Q: The target is the stress response translation initiation inhibitor YciH, from a Thermoproteota archaeon.

Target sequence: MGGEFLNSGSEEDIFSIGEILESLDKEQRKIKIRSEKRKFGKDVTVIEGISEESAPEITKHLKSKLACGGTYKNGRIELQGAHKLAVKQILQSLGYPEENIILVD

Starting nanobody: QVKLEESGGGLVQAGGSLRLSCAASGRTFSLYNMGWFRQTPGKERELVAAILASSGGTHYADSVKGRFTISRDNAKSTVYLQMNSLKPEDTAVYYCAAKLPGIPGAYWGPGTQVTVSS

Modelled complex:
Amino acid sequence: MGGEFLNSGSEEDIFSIGEILESLDKEQRKIKIRSEKRKFGKDVTVIEGISEESAPEITKHLKSKLACGGTYKNGRIELQGAHKLAVKQILQSLGYPEENIILVD
Amino acid sequence: QVKLEESGGGLVQAGGSLRLSCAASGRTFSLYNMGWFRQTPGKERELVAAILASSGGTHYADSVKGRFTISRDNAKSTVYLQMNSLKPEDTAVYYCAAKLPGIPGAYWGPGTQVTVSS
């Protein structure tokens, strides 16, 4: 019988198809982080490449860790302030490899 | 929802080849990361190969590198596993799986038996 939905958090269930495929996605996903200047010289940090499905949770996490405002819109995460290097470090802690996170000027 | 159905399994002699197909039904196939897993009785299911939706990148278990090739055809909503230089150790039920990045859970098919005789 196929088509079963797997959602296991047990350490004894090391055969988690979803977790394996999720990890592989993170290992190959390319992420770009850039700075933008807005009205009155305000800095904004823009993140591209996060899946649309993951973006709400990642935005919430970034806002919490950086104590800043932010939103996900138009395929991008936007954060108030200049956080380019800090965002890179936080994304690495979430499983995104450094070599796949590109800082863009 | 995605429903998956594998085909192409069978009995083959060592050194032979098989091509597995996995037909997907449902919307937005192109967004799913796809993988082939296999399981022998009494053992846990293991990853064989994966192909990612966003990058097209592939990943292979060490035991199959150079022998197996995963590919996908988004127009036909189908994933393939070309298996060459088959060994008796490749004998297993092969399962196709699908995962949306960032969404808990995965889908898989009923599996297809591959038996490699020496």
């Amino acid at each position: 019988m196929g088509g079963e939905f797997l959602n296991s958090g047990s350490e004894e269930d090391i055969f988690s198809i979803g977790e394996i495929l999720e990890s592989l996605d993170k290992e190959q996903r390319k992420i770009k982080i850039r700075s933008e200047k807005r009205k009155f010289g305000k800095d904004v940090t823009v993140i591209e490449g996060i899946s649309e499905e993951s973006a709400p949770e990642i935005t919430k996490h970034l806002k919490s860790k950086l104590a800043c405002g932010g939103t996900y819109k138009n395929g991008r995460i936007e954060l108030q302030g200049a956080h380019k290097l800090a965002v890179k470090q936080i994304l690495q802690s979430l499983g995104y490899p450094e070599e796949n996170i590109i800082l863009v000027d | 929802q995605v429903k998956l159905e594998e085909s192409g399994g069978g009995l083959v002699q060592a050194g032979g080849s098989l091509r597995l197909s996995c037909a997907a039904s449902g919307r937005t196939f192109s967004l799913y990361n796809m993988g082939w897993f296999r399981q022998t009785p009494g053992k846990e299911r293991e990853l064989v190969a994966a192909i990612l939706a966003s990058s097209g990148g592939t990943h292979y278990a060490d035991s199959v590198k150079g022998r197996f090739t995963i590919s996908r055809d988004n127009a036909k909503s189908t994933v393939y596993l070309q298996m060459n230089s088959l060994k008796p150790e490749d004998t297993a039920v092969y399962y196709c799986a699908a995962k949306l990045p960032g969404i808990p859970g995965a889908y898989w098919g009923p599996g297809t038996q591959v038996t490699v005789s020496s």

A: All structures and binding effects here are computed rather than measured, so they may be mistaken.

Q: Numbering each chain sequentially, what does the binder edit Lys99Arg do in CDR3?

A: Lys99 lies against target Gly18 and Leu21 and forms a salt bridge with Glu22. Predicted binding is sharply reduced, so the starting design remains the reference. The mutant has no reliable placement. Arginine keeps the charge, which suggests its broader tip fits poorly.

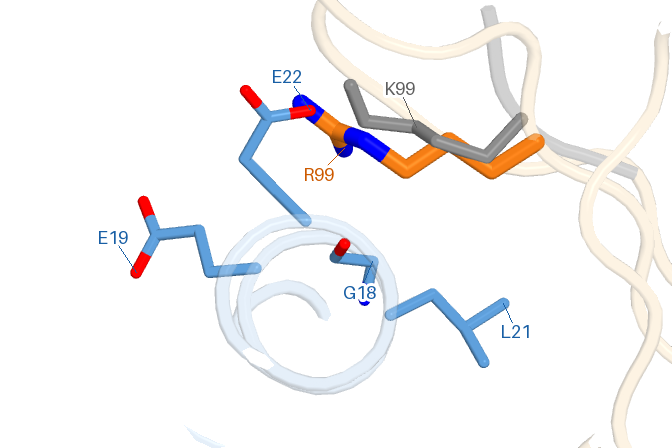
Lys99Arg, with the old side chain gray, the new one orange, and target Gly18, Glu19, Leu21 and Glu22 blue. These views use one predicted model apiece and draw its polar contacts as dashes; a bond that most other predictions lack is treated as absent in the text.

Q: What about Leu52Phe in CDR2?

A: Leu52 rests on target Leu24, Asp25 and Gln28. The mutant is superior by the score and becomes the reference. Phenylalanine meets the same residues, probably covering them more fully. Binder Leu47 also reaches target Leu24, while Ser55 and the Pro101 backbone gain hydrogen bonds to target Gln28 and Ser51, respectively.

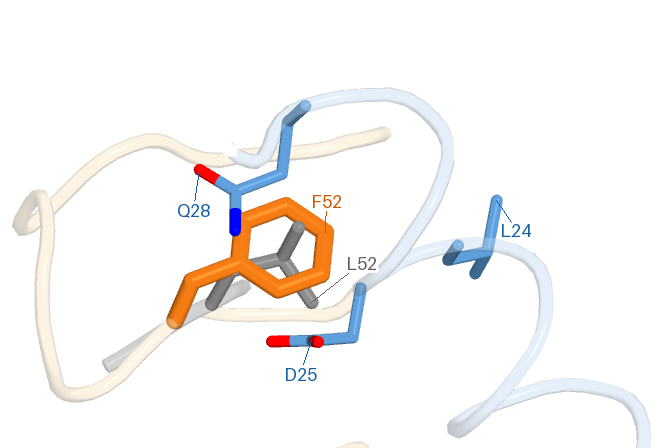
Leu52Phe beside target Leu24, Asp25 and Gln28.

Q: And Phe52Tyr?

A: Phe52 covers that same helical patch. The edit is predicted to be very damaging and is dropped. No convincing complex emerges, perhaps because the added hydroxyl lacks room or a partner.

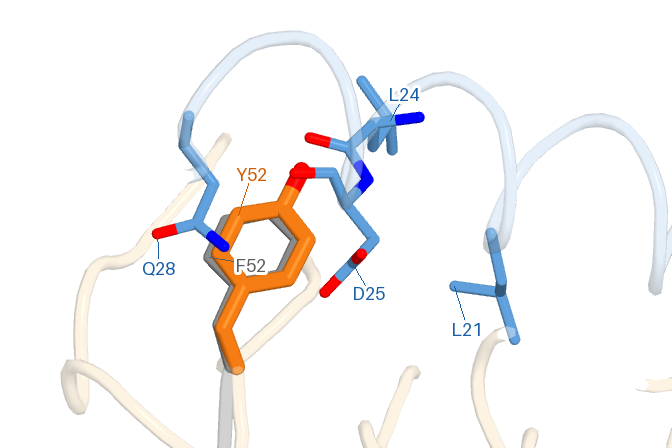
Phe52Tyr overlaid on the reference pose, with target Leu21, Leu24, Asp25 and Gln28.

Q: How does Ser54Thr fare in CDR2?

A: Binder Ser54 only grazes target Gln28 and Arg29. Predicted binding is essentially unchanged, and the reference stands. The binder shifts and threonine just brushes Arg29, so the extra methyl seems to add little.

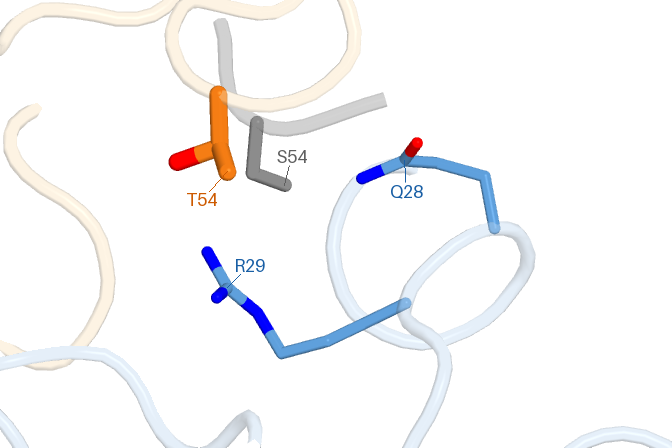
Ser54Thr near target Gln28 and Arg29.

Q: What happens with Leu100Ala in CDR3?

A: Leu100 has marginal contact with target Glu22 and Glu53. The edit is predicted to be tolerated, without gain, and is not kept. Alanine skims only Glu22, suggesting that leucine's bulk contributes little.

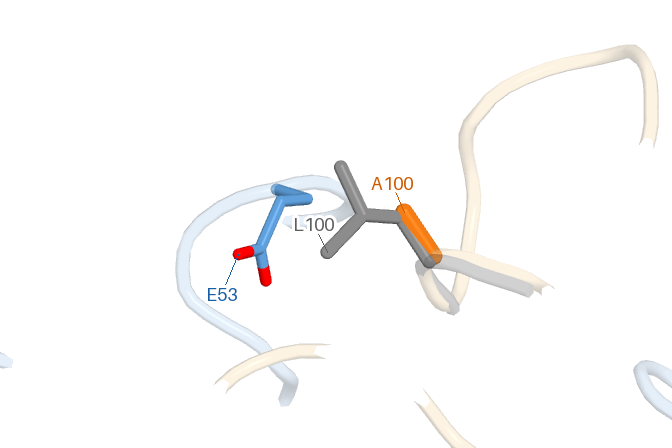
Leu100Ala near target Glu53.

Q: And Asn33Arg in CDR1?

A: Asn33 hydrogen-bonds to target Asp25. The mutant is far inferior by the score and is discarded. Its binding mode is uncertain. Although arginine complements aspartate's charge, it is probably too long for this space.

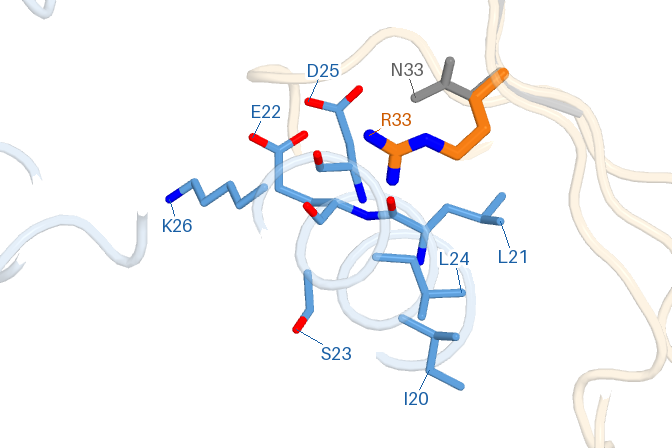
Asn33Arg overlaid on the reference pose, with target Ile20 through Lys26.

Q: What does Pro101Arg do in CDR3?

A: Pro101 sits against target Asp25 and Ser51, with a backbone hydrogen bond to the latter. The edit is predicted to weaken binding greatly, so proline stays. The mutant finds no dependable pose, possibly because the loop needs a compact, rigid residue here.

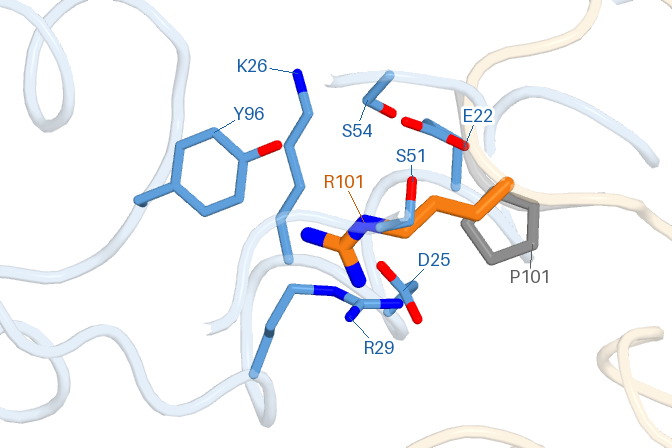
Pro101Arg overlaid on the reference pose, with target residues including Asp25, Lys26, Arg29 and Ser51.

Q: How about Leu31Arg in CDR1?

A: Leu31 hardly reaches target Glu53. Predicted binding is improved, and this mutant, which retains Phe52, becomes the reference. Arginine forms salt bridges with target Glu52 and Glu53. Its length and positive charge likely exploit an acidic patch that leucine cannot.

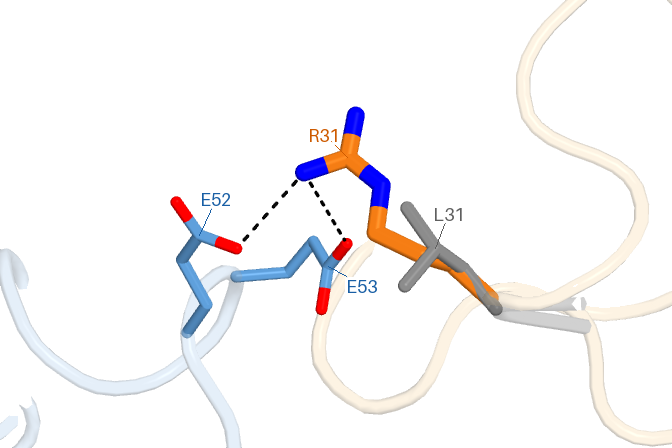
Leu31Arg beside target Glu52 and Glu53.

Q: And Ile103Pro in CDR3?

A: Ile103 leans on target Glu53. The mutant is about level by the score, so isoleucine stays. Proline keeps that contact, while binder Pro101 loses target Asp25 and gains a backbone hydrogen bond to target Ser54. These changes may offset each other.

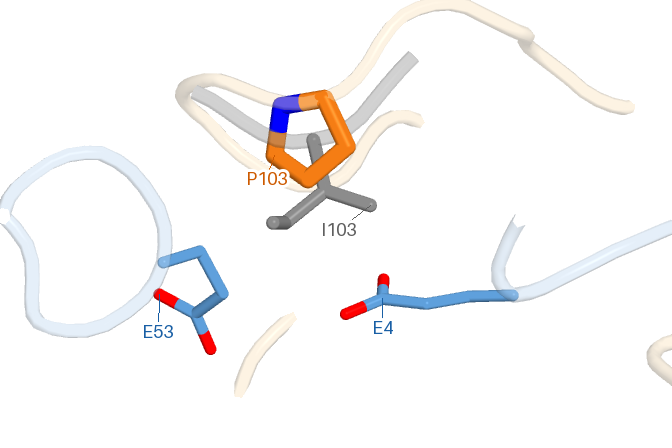
Ile103Pro with target Glu4 and Glu53.

Q: What comes of Pro101Tyr?

A: In the reference, Pro101 contacts target Asp25 and Ser51. Predicted binding is greatly reduced, and the edit is rejected. Tyrosine keeps both, adds target Glu22 and Lys26, and hydrogen-bonds to target Tyr96, but binder Leu47 loses target Leu24. The added contacts do not explain the result; the bulky ring may disturb how the binder sits.

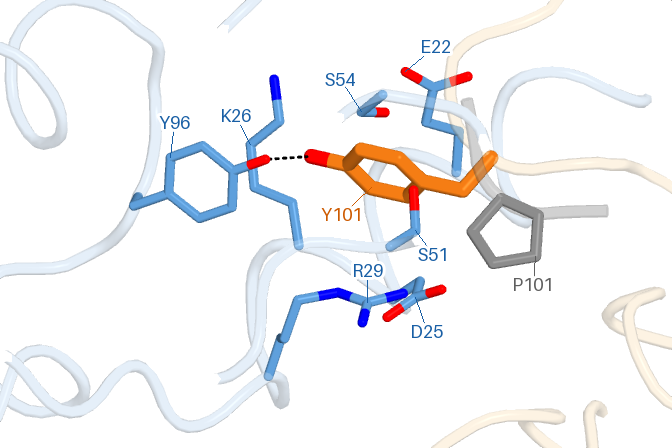
Pro101Tyr among target residues including Glu22, Asp25, Lys26, Ser51 and Tyr96.

Q: What about Asn33Gly?

A: This removes the side chain that bonds to target Asp25. It is predicted to be highly damaging, and the reference holds. The binder cannot be placed with confidence, plausibly because the bond is gone and the backbone is looser.

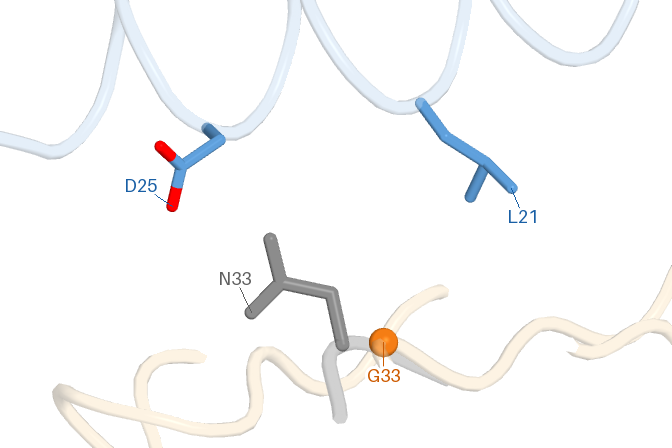
Asn33Gly near target Leu21 and Asp25.

Q: And Asn33Ser?

A: A shorter polar group replaces the amide facing target Asp25. The mutant is inferior by the score and is set aside. Serine scarcely touches Asp25, apparently too short for the hydrogen bond. Elsewhere, binder Lys99 gains packing on target Glu22, Leu47 loses target Leu24, and Pro101 trades target Ser51 for a backbone bond to target Ser54.

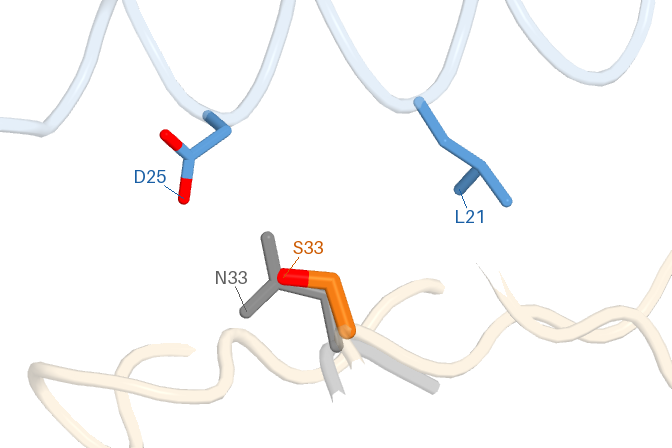
Asn33Ser near target Leu21 and Asp25.

Q: How does Pro101Trp fare?

A: The largest side chain replaces the proline against target Asp25 and Ser51. This is predicted to weaken binding severely and is not adopted. Tryptophan meets target Glu22, Lys26, Ser54 and Ile58 in a shifted pose. Binder Arg31 loses its bridge to target Glu52, and Leu47 leaves target Ile20 and Leu24, as though the ring levers the binder aside.

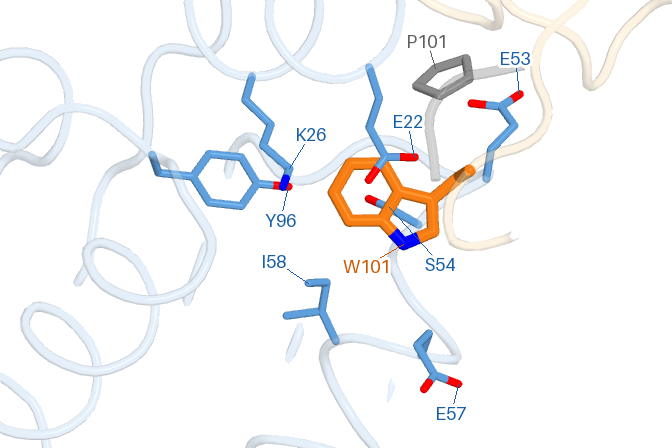
Pro101Trp among target residues including Glu22, Lys26, Ser54 and Ile58.

Q: What does Gly35Val do in CDR1?

A: Gly35 lightly touches target Leu21. The mutant is far inferior by the score, so glycine remains. No trustworthy arrangement is found; valine may take up space that Leu21 needs.

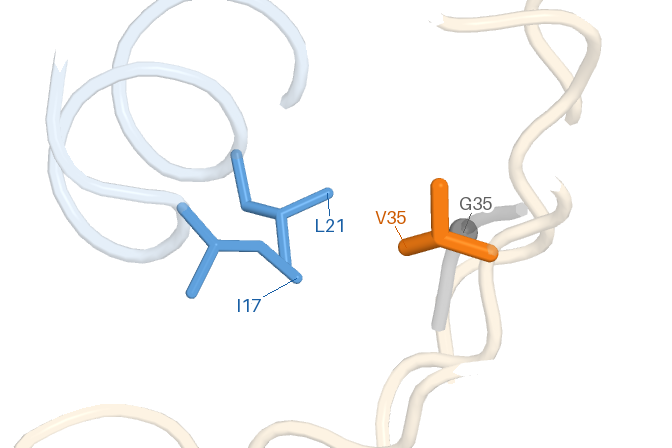
Gly35Val beside target Ile17 and Leu21.

Q: And Pro101Asn?

A: Proline again starts against target Asp25 and Ser51. Predicted binding is reduced, though less than with the larger replacements, and the reference stands. The pose moves, with asparagine contacting target Glu22 and hydrogen-bonding to Asp25. That bond seemingly cannot make up for proline's shape and rigidity.

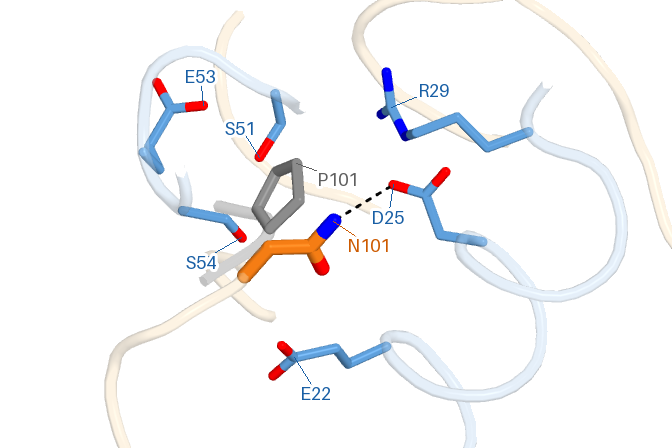
Pro101Asn among target residues including Glu22, Asp25 and Ser51.

Q: What happens with Phe52Asn?

A: Phe52 lies across target Leu24, Asp25 and Gln28. The edit is predicted to be strongly damaging and is dropped. The modelled complex is unreliable, probably because a small polar amide cannot replace the ring's nonpolar surface.

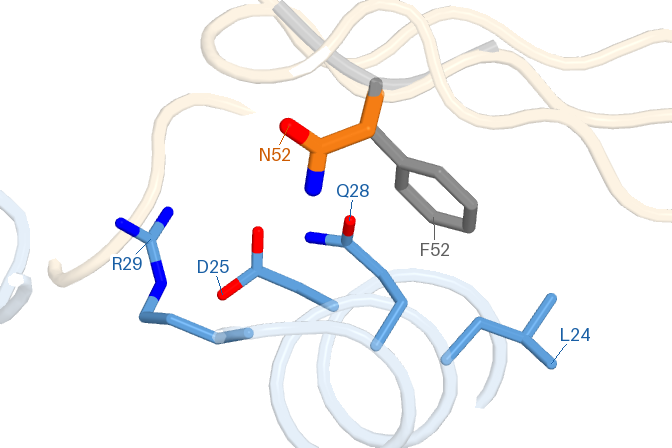
Phe52Asn overlaid on the reference pose, with target Leu24, Asp25, Gln28 and Arg29.

Q: How about Ser54Asp?

A: Binder Ser54 makes only glancing contact with target Arg29. The edit is predicted to be advantageous and joins the reference. Aspartate packs against Arg29 and forms a salt bridge with it, while binder Pro101 gains a backbone hydrogen bond to target Ser54. Since neutral threonine makes little difference here, charge is the likely cause.

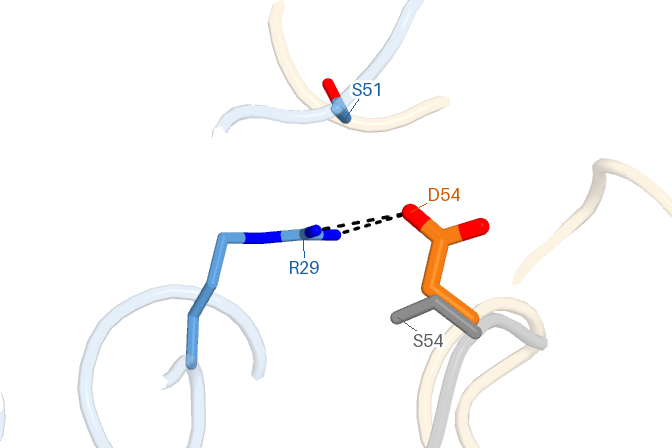
Ser54Asp with target Arg29 and Ser51.

Q: Which design is best overall?

A: The one combining Leu31Arg, Leu52Phe and Ser54Asp. It is far superior to the start by the score, and its interface is predicted with confidence.

Final sequence: QVKLEESGGGLVQAGGSLRLSCAASGRTFSRYNMGWFRQTPGKERELVAAIFADSGGTHYADSVKGRFTISRDNAKSTVYLQMNSLKPEDTAVYYCAAKLPGIPGAYWGPGTQVTVSS

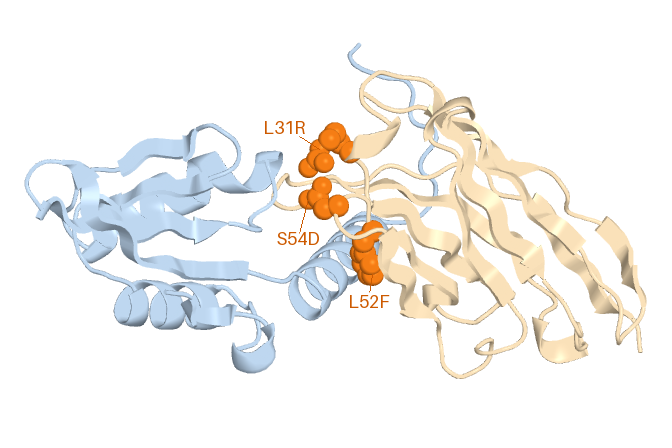
The final complex, with the target pale blue, the binder pale orange, and side chains that differ from the start as orange spheres.

Q: What does this target want from a binder?

A: The predictions favor a largely nonpolar surface against the target's helical face of Ile14, Ile17, Ile20, Leu21 and Leu24. Binder Phe37, Leu47 and Trp108 in the framework supply much of it, though no edit tests them, alongside His59 and Phe52 in CDR2. Around it they favor closely matched polar partners: binder Lys99 for target Glu22, Asn33 for target Asp25, Arg31 for target Glu52 and Glu53, and Asp54 for target Arg29.

They disfavor polar groups at binder position 52, a longer or shorter side chain at 33, arginine at 99, added bulk at Gly35, and replacing Pro101, especially with a large residue. Positions 100 and 103 appear more forgiving. Overall, they favor preserving the snug center and adding complementary charges where the binder's edge only just reaches the target.